# Designing a minibinder for a STAS/SEC14 domain protein

The target is a STAS/SEC14 domain-containing protein from Chloroflexota.

Target sequence: MGCEISWYIPGRVVKAEFSGDINLQEAEAASELATQFIQSGEPPLVHLLADATKLERFPTNLNLLNRSASKHLWQPKLGWTIVISTNSTTRFISGIITQVARVRFRMFPTYSEGLNFLADQDSTLRDIIANMSTVATE

Starting binder: MSQSEIVILIALFVLFSGVNRAKHEGVLTKEEYDRVIKALEEMEKNLGEDSIELVKNFSKYLKKVYEEYEEKNQ

Folding the sequences together gives this model.
């Protein structure tokens, strides 16, 4: 039970919550399920919020990951991928990634920062996210 | 595994997917390749030794991907 896939915002934002040790088979299953959520979501874009704060181990073979566990990343309906990790290098890595123009990808230490970024990028989510921030953080 | 290594692995995985998509779509340019290489160099300068090897392995693979792409598009 290393990954749980659900709607964070129904039809609009998929949540992938990782915990413990994730092996390649679990990453593949997560990618397949995330793909199904993205495909069933509302056009034009379905965003992905990946919570890595409880993740303890991730596969290190990038070739195998790309071949087996990247299906969701190829979906035309996929909007932003936002990864939440409290590690101190998160902001540094996020700054570097912004230099690569083809990838809608950011990392943030908190849900609040990630959701605020998403509201800035997709104005149709602004009111929904503002209501979640009022309830969740206060 | 350290949380720093996990963050780097996830970032490399997403970048790798992006490069492979650009290659598949026939739009992988030298400028895009150079930006990714520069990003990887910046990571190497600022990461601990436990993480540098992951970035170096990805850099080797990315070079191979780009060389194959260039050969097909000559």
């Amino acid at each position: 039970m290393g990954c749980e896939i659900s709607w964070y915002i129904p039809g609009r934002v998929v949540k992938a919550e990782f915990s413990g040790d994730i092996n390649l088979q679990e990453a593949e299953a997560a990618s397949e399920l995330a793909t199904q959520f993205i495909q069933s979501g509302e056009p034009p874009l379905v965003h992905l919020l990946a919570d890595a704060t409880k993740l303890e181990r991730f596969p290190t073979n990038l070739n195998l990951l790309n071949r087996s566990a990247s299906k969701h990343l190829w979906q035309p309906k996929l909007g932003w991928t936002i990864v939440i990790s409290t590690n101190s290098t998160t902001r540094f890595i996020s700054g570097i990634i912004t230099q690569v123009a083809r990838v809608r990808f950011r990392m943030f230490p908190t849900y609040s920062e990630g959701l605020n970024f998403l509201a800035d990028q997709d104005s149709t989510l602004r009111d929904i996210i503002a209501n979640m921030s009022t309830v969740a953080t206060e | 595994m350290s949380q720093s290594e996990i963050v780097i692995l996830i970032a490399l995985f997403v970048l790798f997917s992006g490069v492979n998509r650009a290659k598949h779509e026939g739009v992988l340019t030298k400028e895009e390749y150079d930006r990714v290489i520069k990003a990887l160099e910046e990571m190497e300068k600022n990461l601990g030794e436990d993480s540098i090897e992951l970035v170096k392995n990805f850099s080797k693979y990315l070079k191979k991907v780009y060389e194959e792409y260039e050969e097909k598009n000559q």

All structures and binding changes described here are computed predictions, with no laboratory measurement behind them.

## Around target L73 and N87

Step 1. What happens when the binder changes F to Y at position 13, R to K at position 21 and E to I at position 42?

Result: Predicted binding is about the same. In helix 1, Y13 stays against target L65 and L73 and hydrogen-bonds to the A69 backbone, while K21 loses the bond to the L73 backbone. In helix 2, I42 trades a hydrogen bond with target Q99 for packing against F92. Gains and losses may cancel, and the starting binder remains the parent sequence.

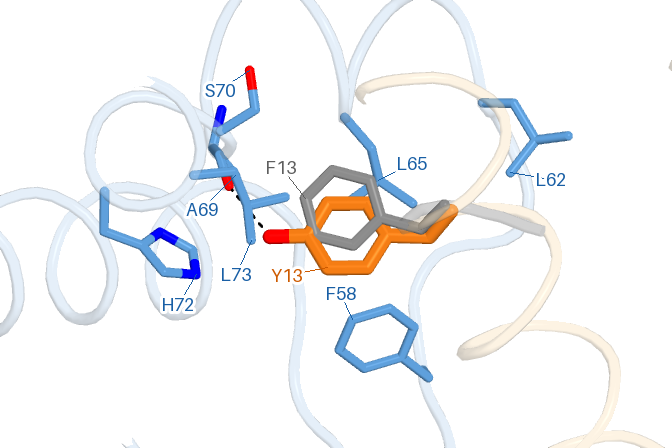
F to Y at position 13 near target L65, A69 and L73, with the old side chain gray, the new one orange and target residues blue. These views use one predicted model apiece and draw its polar contacts as dashes; the description keeps to bonds found in a majority of the models.

Step 2. How does the binder fare with Q to M at position 3 and E to A at position 42?

Result: The calculation shows no preference, so neither is kept. M3 still touches target N87 but cannot make glutamine's hydrogen bond to the L55 backbone. A42 keeps target I96 and loses the bond to Q99. Both bonds look dispensable, though a new one from binder S4 to target T89 may compensate.

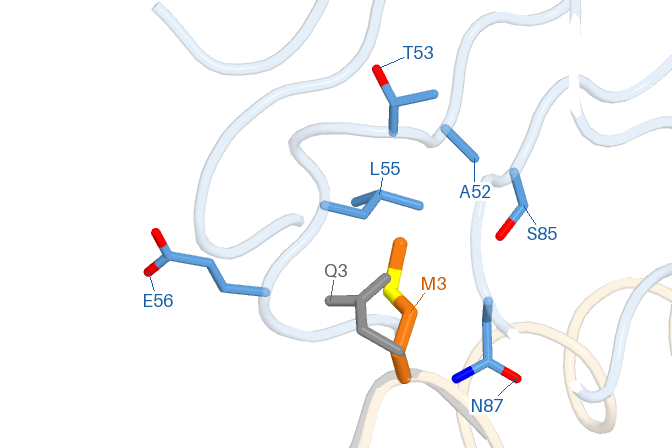
Q to M at position 3, beside target L55 and N87.

Step 3. What is the effect of F to G at position 13, E to D at position 32 and R to Q at position 35?

Result: The design ranks about level, and the parent sequence stays. G13 gives up the ring's packing against target L65, A69, S70 and L73. The shorter D32 exchanges a salt bridge to target R102 for contact with V100, and position 35 remains peripheral. The contacts do not explain why these losses cost so little.

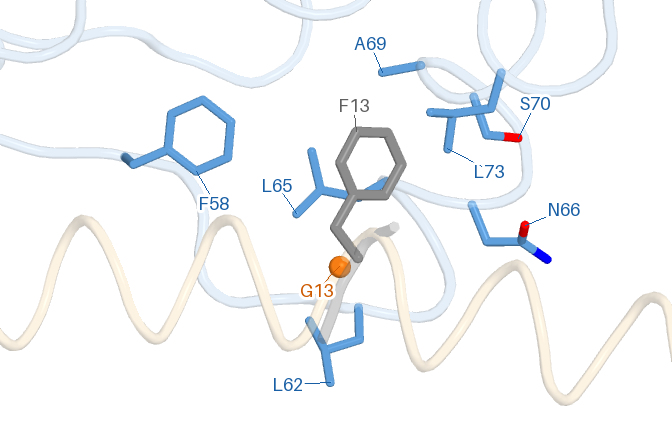
F to G at position 13, facing target L65, A69, S70 and L73.

Step 4. What follows from M to W at position 1, S to T at position 17 and N to L at position 20?

Result: The set is predicted to diminish binding and is dropped. Terminal W1 shifts from target R57 to T60. T17 and L20 both reach target W74, but leucine cannot keep asparagine's hydrogen bond to N66. Losing that polar partner may matter, though no mutation is tested alone.

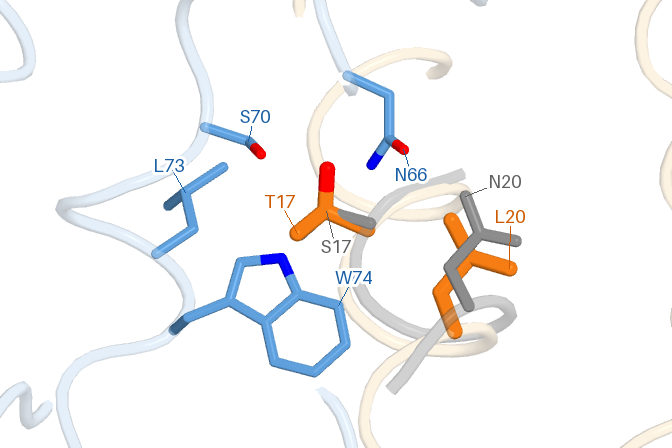
S to T at position 17 and N to L at position 20, near target N66, L73 and W74.

## The edges of the interface

Step 5. How do I to H at position 6 and V to L at position 27 affect the ranking?

Result: It hardly moves, and neither is retained. H6 hydrogen-bonds to the target L55 backbone while binder Q3 loses its bond there, possibly an even exchange. In the loop after helix 1, L27 only grazes target R102, which valine rested against.

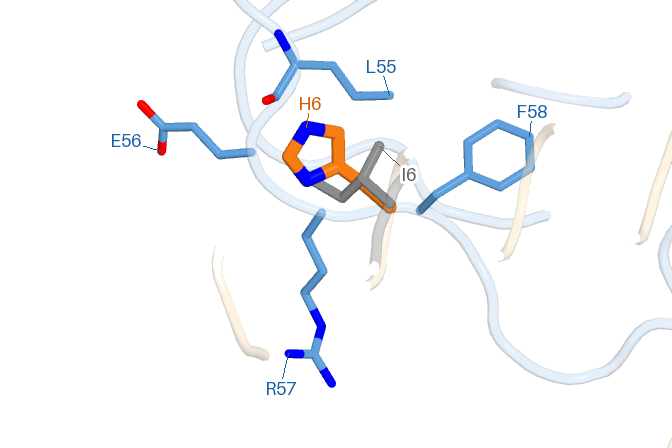
I to H at position 6, alongside target L55, E56 and R57.

Step 6. What does F to Y at position 16 do?

Result: The predicted effect is neutral, leaving the parent sequence unchanged. Y16 keeps target N63 and N66 and adds L62, but its hydroxyl makes no hydrogen bond to them. Elsewhere, binder E32 loses its salt bridge to target R102.

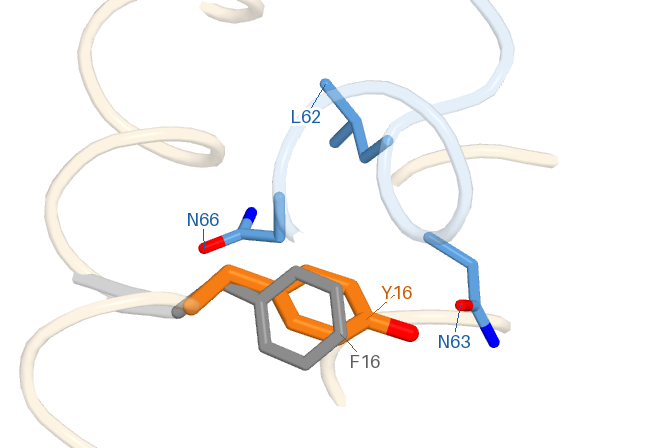
F to Y at position 16, next to target L62, N63 and N66.

Step 7. What comes of A to I at position 22?

Result: No real change in binding is expected, so it is set aside. Near the end of helix 1, isoleucine lies against target R102, which alanine scarcely reaches. Binder V27 loses its own contact with that arginine, so the packing may simply have changed hands.

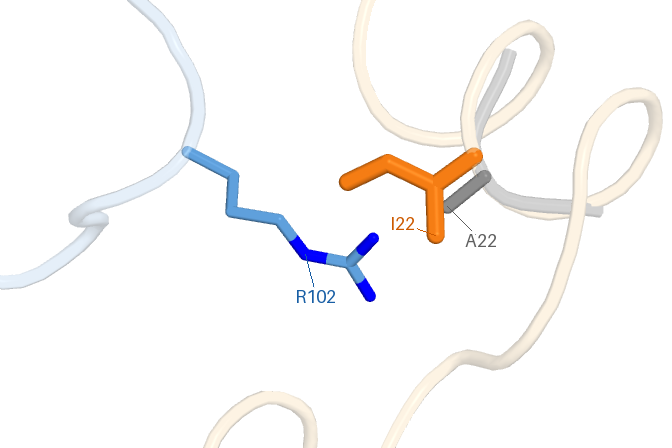
A to I at position 22, beside target R102.

## The central face of helix 1

Step 8. How does the calculation judge A to P at position 11 with F to Q at position 16?

Result: The pair is favored and enters the parent sequence. Alanine only brushes target I93, I97, F105 and M107, whereas proline packs against them all. Proline usually strains a helix, but its compact ring appears to suit this hydrophobic patch. Q16 keeps target N66, adds L62 and hydrogen-bonds to N63, a plausible match of amide to amide. Either mutation could supply the gain.

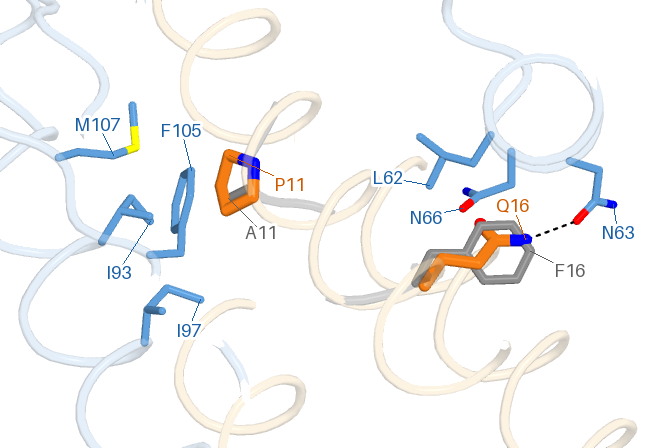
A to P at position 11 and F to Q at position 16, with target L62, N63, N66, I93, I97, F105 and M107.

Step 9. Where do S to I at position 4, V to L at position 14 and R to S at position 35 leave the design?

Result: It ranks far lower and is discarded. Positions 4 and 35 make little contact before or after. L14 keeps target F105 and adds L73, while binder S17 loses target L73 and binder H24 loses target W74. Leucine's shape may displace the helix, but the other mutations could also be responsible.

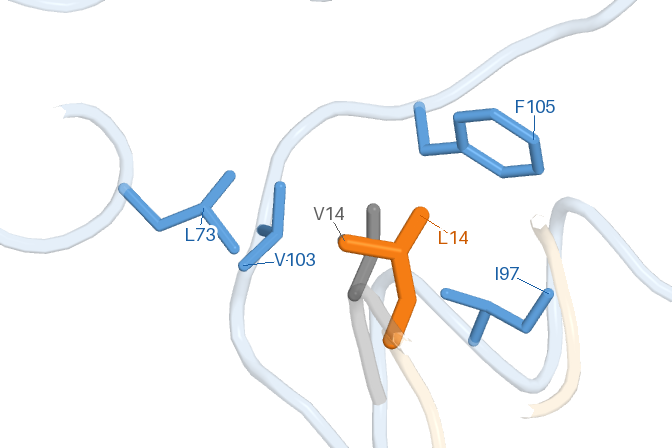
V to L at position 14, among target L73, I97, V103 and F105.

Step 10. What about V to A at position 14 alone?

Result: This is expected to hurt, so valine stays. A14 still touches target F105, and the contact pattern barely changes. A lone methyl group probably fills this hydrophobic space less well.

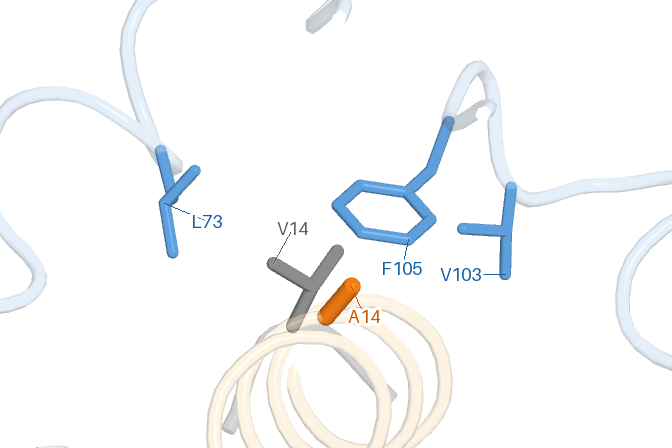
V to A at position 14, near target L73, V103 and F105.

Step 11. Does I to L at position 10 alter predicted binding?

Result: Hardly, and isoleucine is kept. L10 leaves V83 and F105 on the target's strands for F58 in a target loop. Either hydrophobic arrangement seems acceptable.

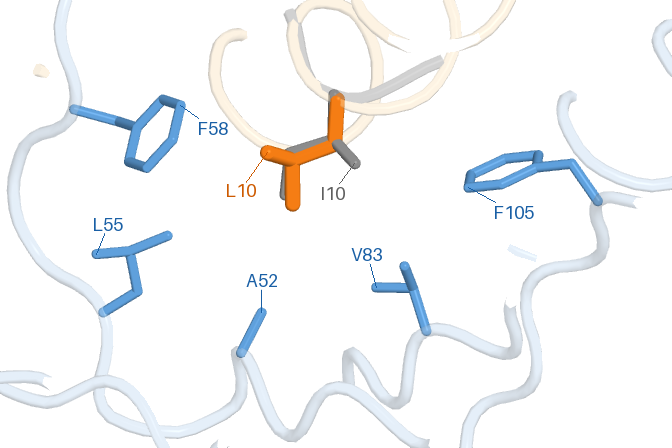
I to L at position 10, with target F58, V83 and F105.

Step 12. How does R to K at position 21 compare on its own?

Result: The two rank about equally, and arginine remains. K21 loses its contact and backbone hydrogen bond with target L73 but still lies against W74. A long, positively charged side chain beside that ring may be enough.

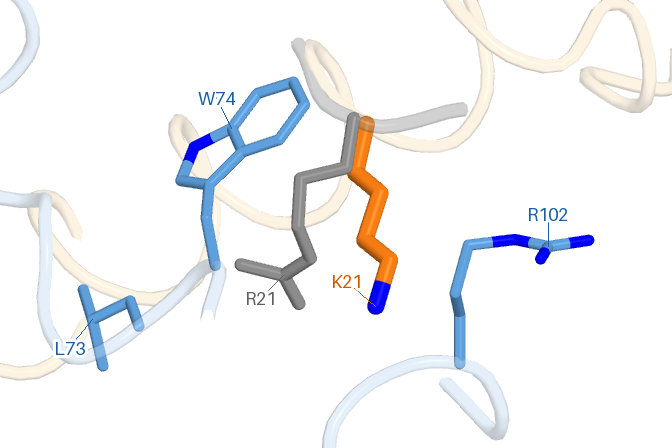
R to K at position 21, beside target L73 and W74.

## Helix 1 and the binder's loops

Step 13. What is the outcome of I to V at position 8, V to I at position 14 and V to E at position 27?

Result: Together they are predicted to boost binding, and all join the parent sequence. V8 lets go of target I93. I14 keeps F105 and adds target L73 and V103, perhaps because it adds bulk while retaining valine's branching near the backbone, unlike leucine. Position 27, out of steady contact in the parent sequence, now makes a backbone hydrogen bond with target R102. The individual contributions are unresolved.

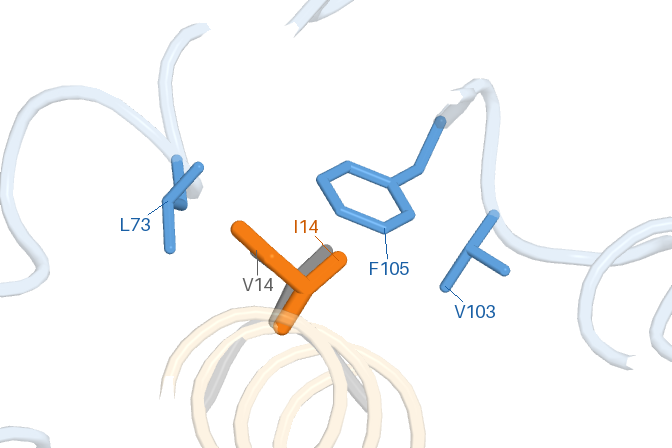
V to I at position 14, among target L73, V103 and F105.

Step 14. What happens with V to Y at position 7 and L to A at position 47?

Result: The predicted effect is negative, and both are dropped. Y7 hydrogen-bonds to the target T86 backbone and touches S85 and N87, but gives up valine's contacts with T90 and M107. Binder I10 also loses target V83, suggesting that the ring disturbs nearby packing. The loop mutation A47 removes only a faint contact with target I93, though it could affect the binder's fold.

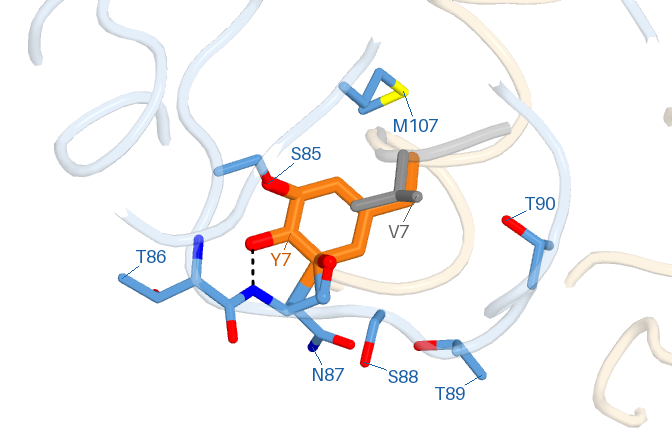
V to Y at position 7, near target S85, T86, N87, T90 and M107.

Step 15. What does A to M at position 22 bring?

Result: The design ranks higher and becomes the parent sequence. Alanine by now touches target R102, and methionine extends that contact to A101. Binder E27 trades its backbone bond for packing against target R102, and binder A39 meets target V100. Methionine's flexible reach may suit this loop better than isoleucine did, although that test used an earlier parent sequence.

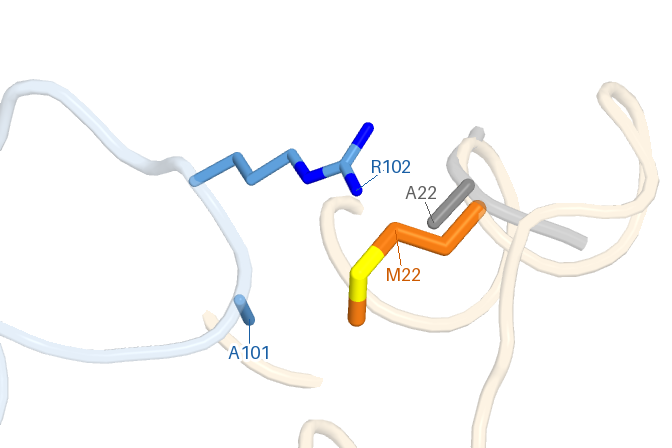
A to M at position 22, against target A101 and R102.

Step 16. How does the binder respond to M to Q at position 1, P to G at position 11 and G to S at position 18?

Result: Predicted binding holds about steady, and none is adopted. G11 loses most of proline's hydrophobic packing. Q1 keeps target R57 and hydrogen-bonds to the target F58 backbone. S18 touches target A101 and bonds to the R102 backbone, where glycine made little contact. These bonds may offset the lost packing, or proline may matter less than its contacts suggest.

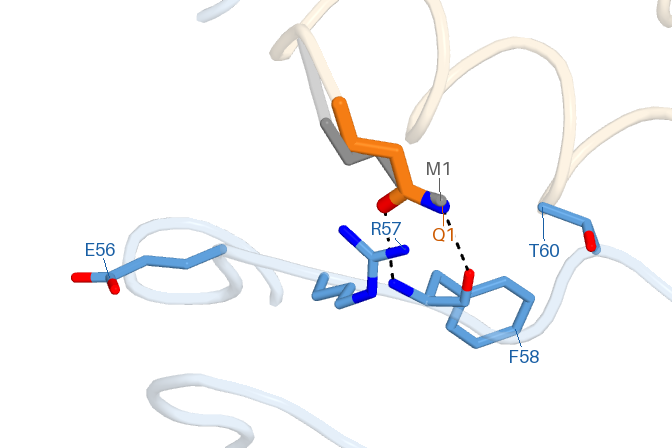
M to Q at position 1, near target R57 and F58.

## The whole interface

The best design carries the mutations from steps 8, 13 and 15. It ranks far higher than the starting binder, and its interface is predicted with confidence.

Final binder: MSQSEIVVLIPLFILQSGVNRMKHEGELTKEEYDRVIKALEEMEKNLGEDSIELVKNFSKYLKKVYEEYEEKNQ

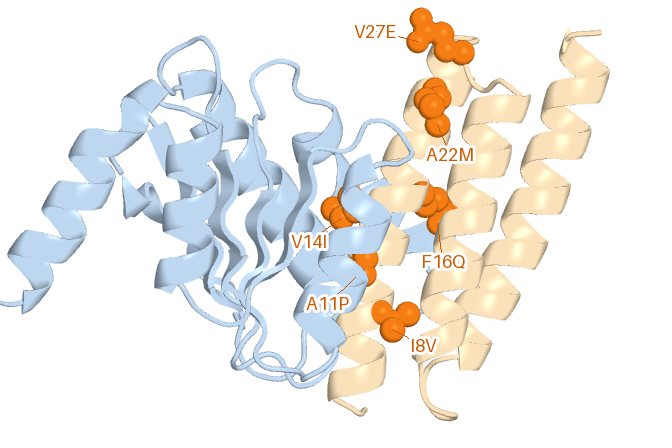
The final complex, with the target pale blue, the binder pale orange and side chains that differ from the start shown as orange spheres.

The predictions favor a binder whose first helix lays modestly sized hydrophobic side chains, V7, I10, P11 and I14, across target V83, I93, I97, F105 and M107. Position 14 appears to need a close fit: alanine is disfavored, while isoleucine belongs to a favored set. Binder F13 covers target L65 through L73, although its ring is not shown to be essential.

Around that core, the favored design places an amide at position 16 beside target N63 and N66, and a long basic side chain at position 21 against W74. Methionine at position 22, the only gain isolated to one mutation, covers target A101 and R102, while binder E27 and E32 form salt bridges to that arginine.

Besides shrinking position 14, the calculations caution against leucine at 14, tyrosine at 7 and the set that replaces binder N20 with leucine, though these were tested only in combination. Extra contacts alone do not ensure better predicted binding.